# Mutations in a minibinder against a CoA-binding domain-containing protein

The target is a CoA-binding domain-containing protein, represented by this sequence: MAFDLHTLRLAGGEAAAQWAMEQENWVIIGIDHEEDHLSLRLVRELQKLGKSVHLVCPRCARDGIKLLGLPVYEFIEDIDEQVDVISLHGDVDQWTLAPHISQRMQWYGDIKVIWPPENLVDDRWVSEMYDYGIAVAYNCRLPI

The starting minibinder has this sequence: MSRARLRRLRRYTRRYRRRYYRRFRYDDGDFFPDIDDFIDPEVEELADELDEEELEFVRQDVRNFIRLFRRYRRFA

Predicted starting complex, target first:
Amino acid sequence: MAFDLHTLRLAGGEAAAQWAMEQENWVIIGIDHEEDHLSLRLVRELQKLGKSVHLVCPRCARDGIKLLGLPVYEFIEDIDEQVDVISLHGDVDQWTLAPHISQRMQWYGDIKVIWPPENLVDDRWVSEMYDYGIAVAYNCRLPI
Amino acid sequence: MSRARLRRLRRYTRRYRRRYYRRFRYDDGDFFPDIDDFIDPEVEELADELDEEELEFVRQDVRNFIRLFRRYRRFA
């Protein structure tokens, strides 16, 4: 698909979601060190689809806690590999995340899509992500 | 600039950002110092490790991050 971020934005959140499902390198944010059936299932289903999955949890990384037996990064900009999609879960604060997103884009420029929780849409935050060059899969449930 | 050099500088940037967080707790929203007043003493600690171009790279990265952090925290 020929990429045009402005055309993708006009097509809405579902178009961004479809494009995210085409991408290989995923990051999941919002997994807690407490067991979370949805987060565990999500990681496994993405891996079955052939996706590379990295986990971000600032508290878990500081405390040396692994999630799902996987290494955990403190921030998205700490991942030295490609990041295409960021999937947000739980009560992740989108505005606290935004400076880290900006830093990642400044350093790597590789984030293509962010997928927030289905019911959490802040038009200002979405606009900021598009200004950084990142599409947002708003109002879309992960098909997993 | 090489990938190895950039990776090294990014580690310093993360180190300085963490020092800022340690001194100014996230829930202490009343005061965030001018980043230049904060960074200059911390950058002097790196004078033996980084040249002046490298120090300025780290300073600019930290400044930009802190500026956005201060800007966005009101929406959190």
């Amino acid at each position: 698909m020929a990429f045009d971020l402005h055309t993708l934005r006009l097509a809405g959140g579902e178009a961004a979601a479809q494009w995210a499902m085409e991408q290989e390198n995923w990051v999941i944010i919002g997994i807690d060190h407490e067991e979370d059936h949805l987060s565990l299932r999500l990681v496994r289903e993405l891996q079955k689809l052939g996706k590379s999955v990295h986990l971000v949890c600032p508290r878990c990384a500081r405390d040396g806690i692994k999630l799902l037996g996987l290494p955990v990064y403190e921030f998205i900009e700490d991942i030295d590999e490609q990041v295409d999609v960021i999937s947000l879960h739980g009560d992740v604060d989108q505005w606290t995340l935004a400076p880290h997103i900006s830093q990642r884009m400044q350093w790597y420029g590789d984030i293509k899509v962010i997928w927030p929780p289905e019911n959490l849409v802040d038009d200002r935050w979405v606009s900021e992500m598009y200004d950084y060059g990142i599409a947002v899969a708003y109002n879309c449930r992960l098909p997993i | 600039m090489s990938r190895a050099r950039l990776r090294r500088l990014r580690r310093y940037t993360r180190r300085y950002r963490r020092r800022y967080y340690r001194r100014f707790r996230y829930d202490d929203g009343d005061f965030f110092p001018d980043i230049d007043d904060f960074i200059d003493p911390e950058v002097e600690e790196l004078a033996d490790e980084l040249d002046e171009e490298e120090l300025e790279f780290v300073r600019q990265d930290v400044r930009n991050f802190i500026r956005l952090f201060r800007r966005y925290r009101r929406f959190a």

All structures and outcomes below are computed predictions of the interface, and none rests on an experimental measurement.

## R17Y, Y72V and A76D

In the starting design, the first incumbent, binder Arg17 forms a salt bridge with target Glu77 and a hydrogen bond with Gln103. Binder Tyr72 lies against target Trp95, Ala98, Pro99 and Glu128, hydrogen bonding to Glu128 and Tyr132, while binder Ala76 grazes target Asp93 and Trp95.

With all three mutated, the modelled interface deteriorates sharply, and the binder cannot be reliably placed. Valine lacks tyrosine's ring and hydroxyl, a plausible cost, although the mutations cannot be judged separately.

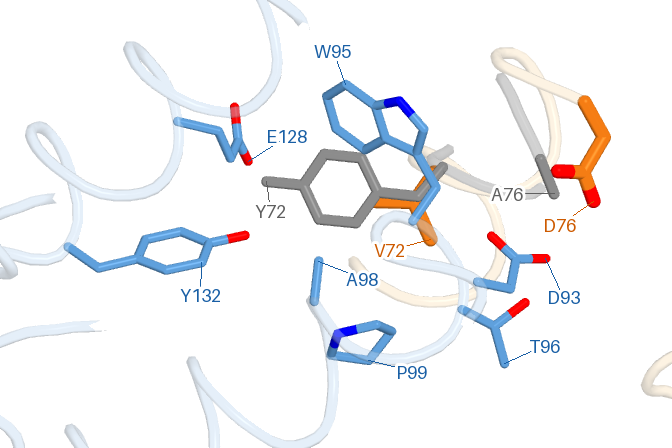
Y72V and A76D near target Asp93, Trp95, Pro99 and Glu128, with old side chains gray, new ones orange and target residues blue. These views use one predicted model apiece and draw its polar contacts as dashes; the text goes by what most predictions agree on, which may be fewer bonds.

## N64Y, F65Y and A76Y

Tyrosines replace binder Asn64, which brushes target Gln106, binder Phe65, which rests on target Pro99 and His100, and the binder's terminal Ala76. Predicted affinity decreases greatly, and no dependable pose emerges. Three enlarged side chains may crowd this face of the binder.

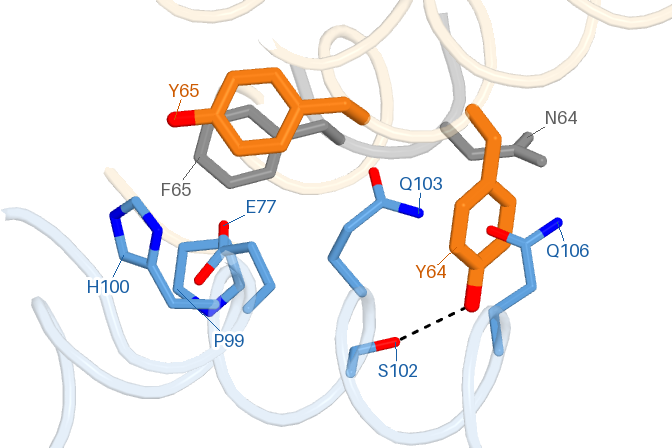
F65Y and N64Y beside target Pro99, His100, Gln103 and Gln106.

## F75Y

Binder Phe75, near the end of helix 3, sits against target Trp95 and Arg124. Adding a hydroxyl leaves predicted affinity essentially unchanged, and the incumbent stays. Tyrosine keeps both contacts, suggesting that the shared ring does the work. Elsewhere, binder Phe65 gains packing with target Gln103.

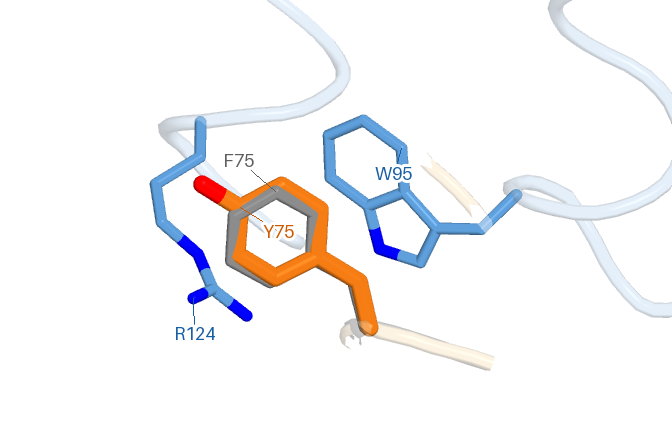
F75Y with target Trp95 and Arg124.

## R14N

On helix 1, binder Arg14 pairs with target Asp78 and leans on Trp107. Asparagine here is expected to reduce affinity substantially. It still touches Trp107, but offers Asp78 only a neutral hydrogen bond. Binder Arg17 also loses its bond to target Gln103. New contacts from binder Arg7 and Arg18, to target Asp80 and Phe75 respectively, do not compensate. This acidic patch probably favors a long, positive side chain at position 14.

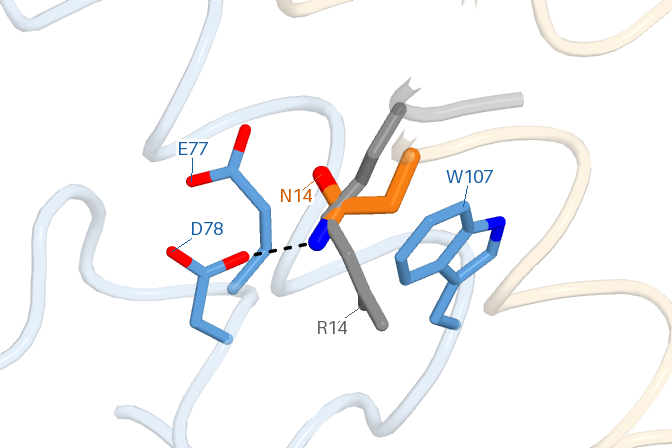
R14N with target Glu77, Asp78 and Trp107.

## R10E, R18E and L68I

Binder Arg10 lies along target Trp107 and hydrogen bonds to its backbone. Binder Arg18 forms a salt bridge with target Glu74, and binder Leu68 contacts target Pro99. The mutant is far inferior by the score, with no credible binding geometry. Two charge reversals near an acidic surface probably cause repulsion, while the isoleucine's share is unknown.

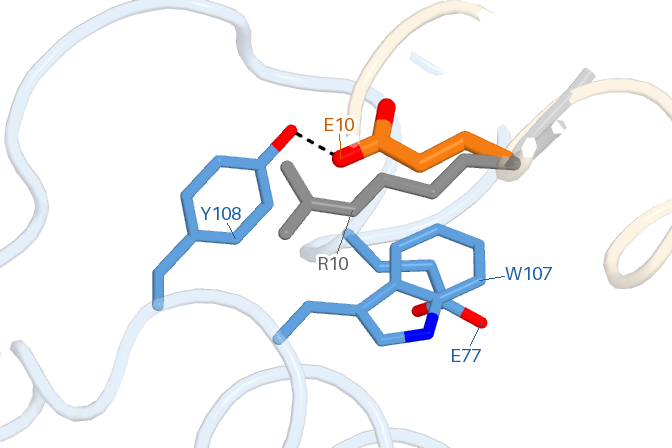
R10E near target Glu77, Trp107 and Tyr108.

## R18Y, Y72F and F75Y

This mutant alters binder Arg18, the partner of target Glu74, and binder Tyr72 and Phe75, both against target Trp95. The combination is expected to hurt badly, and its placement is uncertain. Since F75Y alone is neutral, suspicion falls on the missing charge at 18 and the missing hydroxyl at 72, which otherwise bonds to target Glu128 and Tyr132.

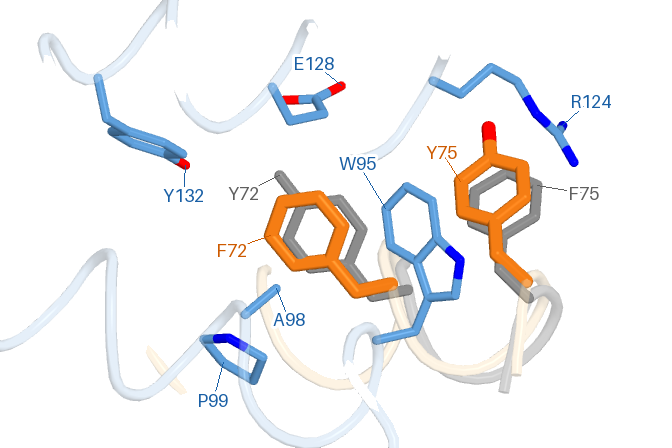
Y72F and F75Y among target Trp95, Arg124, Glu128 and Tyr132.

## R7I, R10Y and A76R

Binder Arg7 only just reaches target Asp80, binder Arg10 holds target Trp107, and binder Ala76 skims target Asp93 and Trp95. A large decrease in predicted affinity follows their replacement, and no convincing complex forms in the model. Removing two positive charges from helix 1 may weaken its attraction to the target.

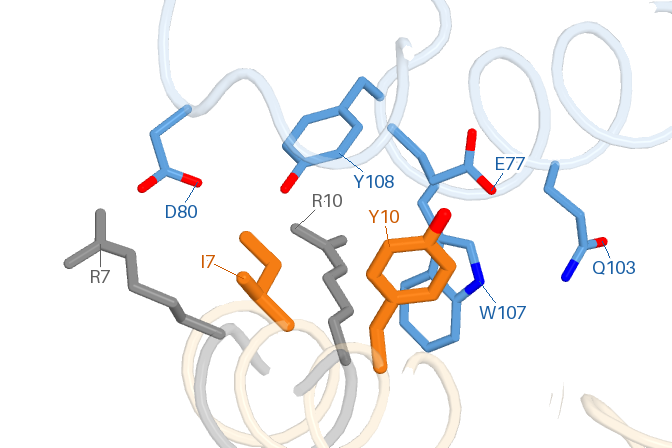
R10Y and R7I near target Asp80, Trp107 and Tyr108.

## T13E, Y72L and F75L

Binder Thr13 touches target Trp107, while the rings of binder Tyr72 and Phe75 meet target Trp95. The modelled interface deteriorates severely, leaving the new contacts unresolved. Leucines are hydrophobic but may substitute poorly for flat rings, and glutamate could be costly to bury beside a tryptophan.

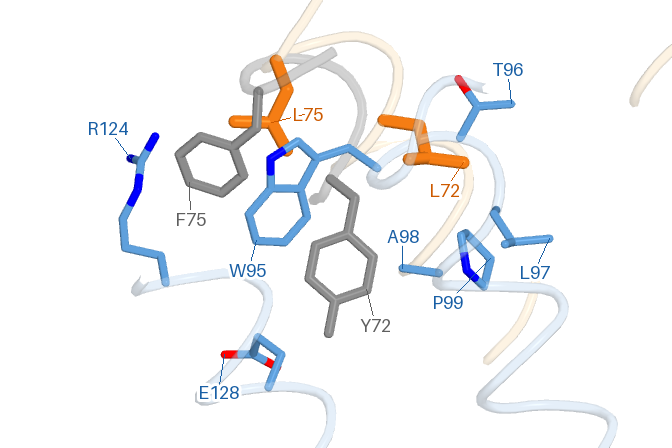
Y72L and F75L, overlaid on the incumbent's pose, with target Trp95, Pro99, Arg124 and Glu128.

## R10K, F65L and Y72N

Here the mutations shorten binder Arg10, at target Trp107, and binder Phe65 and Tyr72, which both cover target Pro99. Together they are expected to reduce affinity greatly, and the binder finds no trustworthy pose. Charge is conserved, so the loss of two rings or of arginine's hydrogen-bonding geometry is a likelier cause.

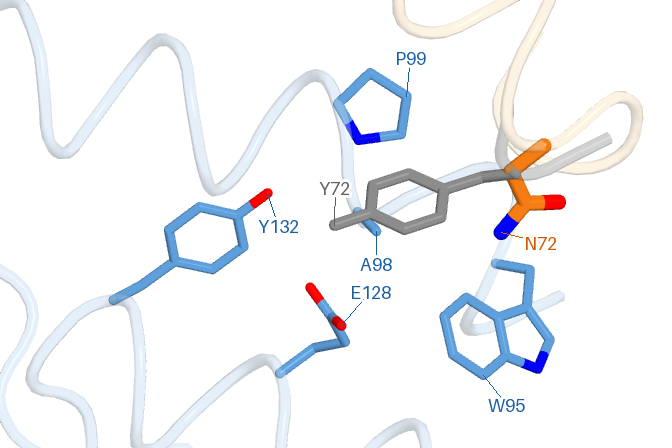
Y72N, superimposed on the incumbent's pose, with target Trp95, Pro99, Glu128 and Tyr132.

## R10E, D61E and F65Q

Binder Asp61 hydrogen bonds to target Gln106 and Trp107. It changes along with binder Arg10, also at Trp107, and binder Phe65, over target Pro99 and His100. By the score this mutant is much inferior, and its orientation is undetermined. A reversed charge, a longer acid and a polar replacement for a packing ring could each contribute.

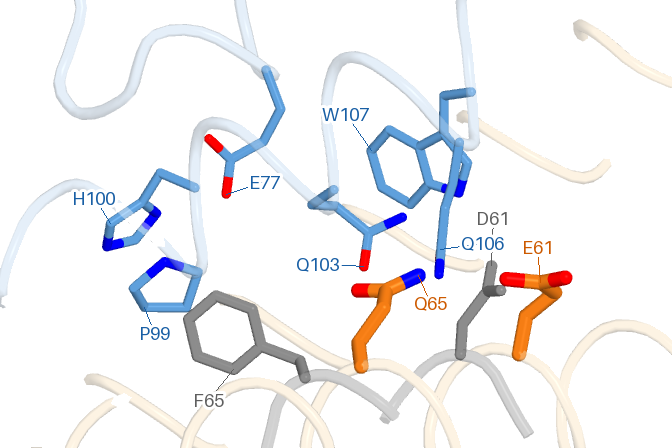
F65Q and D61E beside target Pro99, His100, Gln106 and Trp107.

## R10V, R18K and F75K

Binder Arg10, Arg18 and Phe75 engage target Trp107, Glu74 and the Trp95–Arg124 pair, respectively. Predicted affinity decreases steeply, with no reliable pose to inspect. Valine's side chain cannot donate a hydrogen bond, and lysine at 75 would bring positive charge toward target Arg124, so either may be responsible.

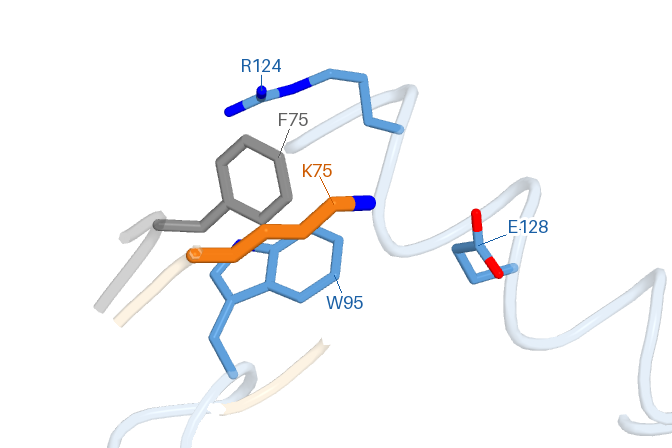
F75K with target Trp95, Arg124 and Glu128.

## R14Y, R18E and Y72M

Binder Arg14 and Arg18 form salt bridges with target Asp78 and Glu74, and binder Tyr72 bonds to target Glu128 and Tyr132. Replacing them is expected to hurt considerably, and the model does not settle on a complex. The mutant probably weakens the attachments of both helices at once.

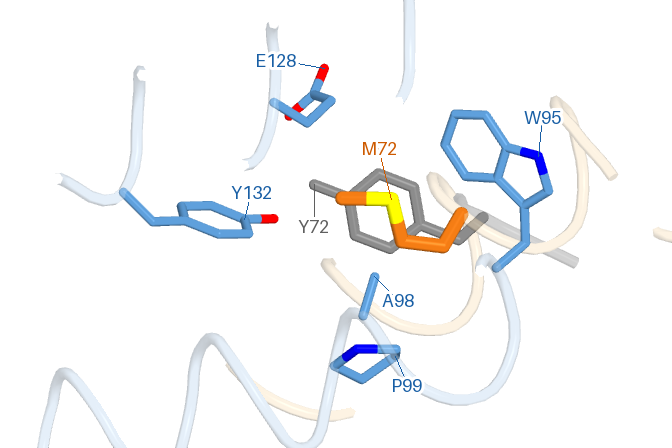
Y72M among target Trp95, Pro99, Glu128 and Tyr132.

## F65Y

Binder Phe65, on target Pro99 and His100, now becomes tyrosine on its own. The modelled interface deteriorates markedly, so the starting design remains the incumbent. Yet the tyrosine keeps its packing and adds a hydrogen bond to His100, while binder Arg14 gains polar contacts with target Glu77, Asp80 and Tyr108. These contacts do not explain the result, although the cost of stripping water from the hydroxyl is one possibility.

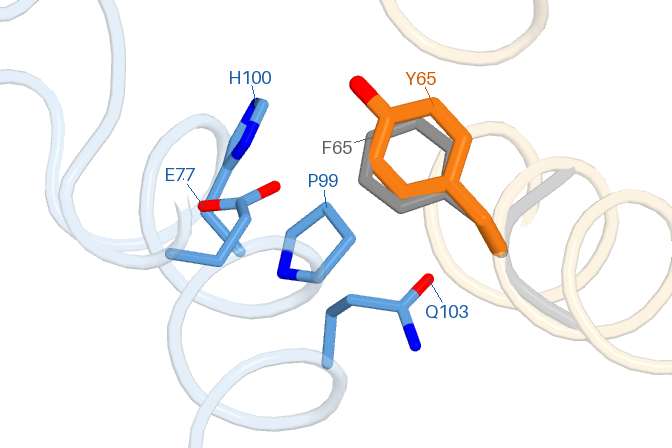
F65Y with target Glu77, Pro99, His100 and Gln103.

## Y21F

Binder Tyr21, on helix 1, makes only glancing contact with target His100. Removing its hydroxyl increases predicted affinity, and this mutant becomes the incumbent. The phenylalanine has no persistent target contact in this model, and binder Arg14 loses its packing against target Trp107, so the contacts leave the gain unexplained.

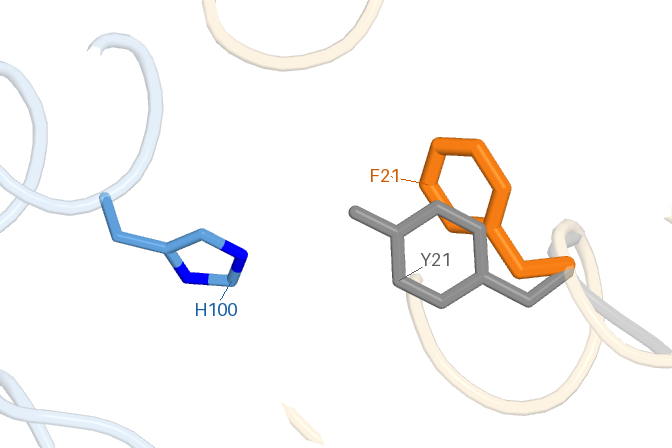
Y21F beside target His100.

## N64H, L68A and F75Y

In the incumbent carrying Y21F, binder Asn64 lightly touches target Gln106, and binder Leu68 only skims target Pro99, Ser102 and Tyr132. Binder Phe75 rests on target Trp95 and Arg124. The modelled interface improves, and all three mutations are carried forward.

Binder His64 hydrogen bonds to the backbone and side chain of target Ser102 and lies against Gln106. Binder Ala68 and Phe69 now pack against target Pro99, and binder Tyr75 retains the old ring's partners. Binder Asp61 gains contacts with target Gln103 and Trp107, though binder Arg10 leaves target Tyr108. Given the earlier neutrality of F75Y, the likely explanation is that a smaller residue at 68 lets helix 3 seat more closely while histidine adds polar bonds.

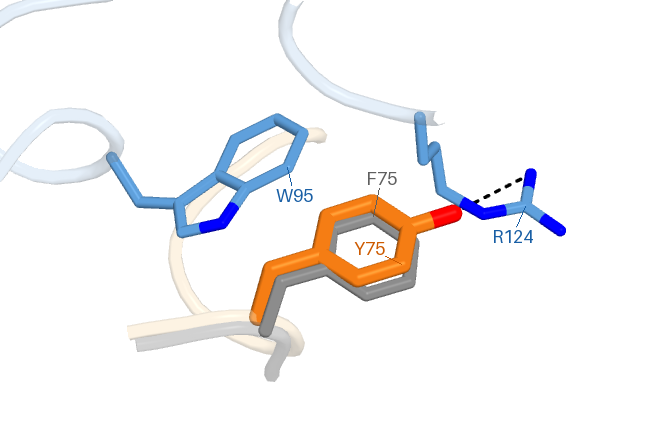
F75Y against target Trp95 and Arg124.

## T13A, R17I and R25H

Binder Thr13 contacts target Trp107, binder Arg17 bonds to target Glu77 and Gln103, and binder Arg25 has no stable partner on the target. These mutations are expected to enhance affinity, and the mutant replaces the incumbent.

Binder Ala13 still meets target Trp107, binder Ile17 fits against target Gln103 and Trp107, and binder His25 reaches target Thr96. Binder Arg14 regains target Trp107 and bonds to Asp80 and the Glu77 backbone, whereas binder Asp61 loses hydrogen bonds to target Gln103 and Gln106. Nonpolar packing around Trp107 may outweigh the lost salt bridge, but no single mutation can be credited.

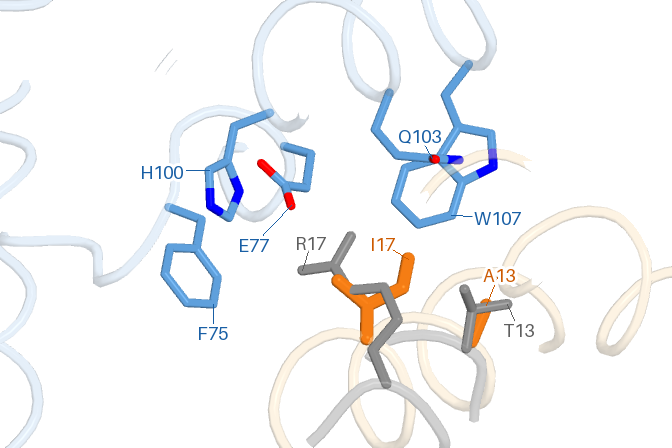
R17I and T13A near target Glu77, Gln103 and Trp107.

## The resulting design and the target's preferences

The best design combines T13A, R17I, Y21F, R25H, N64H, L68A and F75Y. It is far superior to the start by the score, and its interface is predicted with confidence.

Its sequence is: MSRARLRRLRRYARRYIRRYFRRFHYDDGDFFPDIDDFIDPEVEELADELDEEELEFVRQDVRHFIRAFRRYRRYA

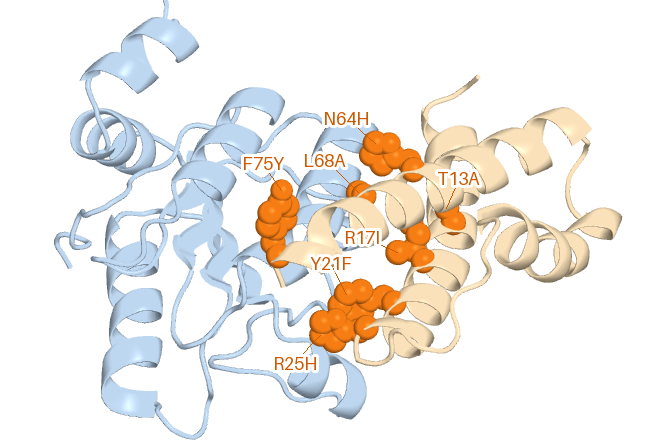
The whole final complex, with the target pale blue, the binder pale orange and side chains that differ from the start as orange spheres.

On binder helix 1, the predictions favor positive charge combined with nonpolar packing. Binder Arg10 holds target Trp107, while binder Arg14 and Arg18 face the acidic patch of target Glu74, Glu77, Asp78 and Asp80. The evidence is clearest for Arg14, the only arginine mutated alone. Alanine at 13 and isoleucine at 17 suit the surface around target Trp107. Phenylalanine is preferred to tyrosine at 21, and in the final model it contacts target Phe75, Thr96 and His100.

On binder helix 3, they favor aromatic rings over target Trp95, Pro99 and His100. That means phenylalanine at 65, phenylalanine or tyrosine at 75, and probably tyrosine at 72, whose hydroxyl reaches target Glu128 and Tyr132. Every replacement at 72 fares poorly, though always alongside other mutations. Histidine at 64 with a small residue at 68 suits this face, while binder Asp61 and Arg71 supply polar links to target Trp107 and Glu128.

The predictions argue against acidic residues on the contact face of helix 1, against replacing the contacting rings of helix 3 with nonaromatic side chains, and against a hydroxyl at 65, where even an added hydrogen bond comes with much lower predicted affinity.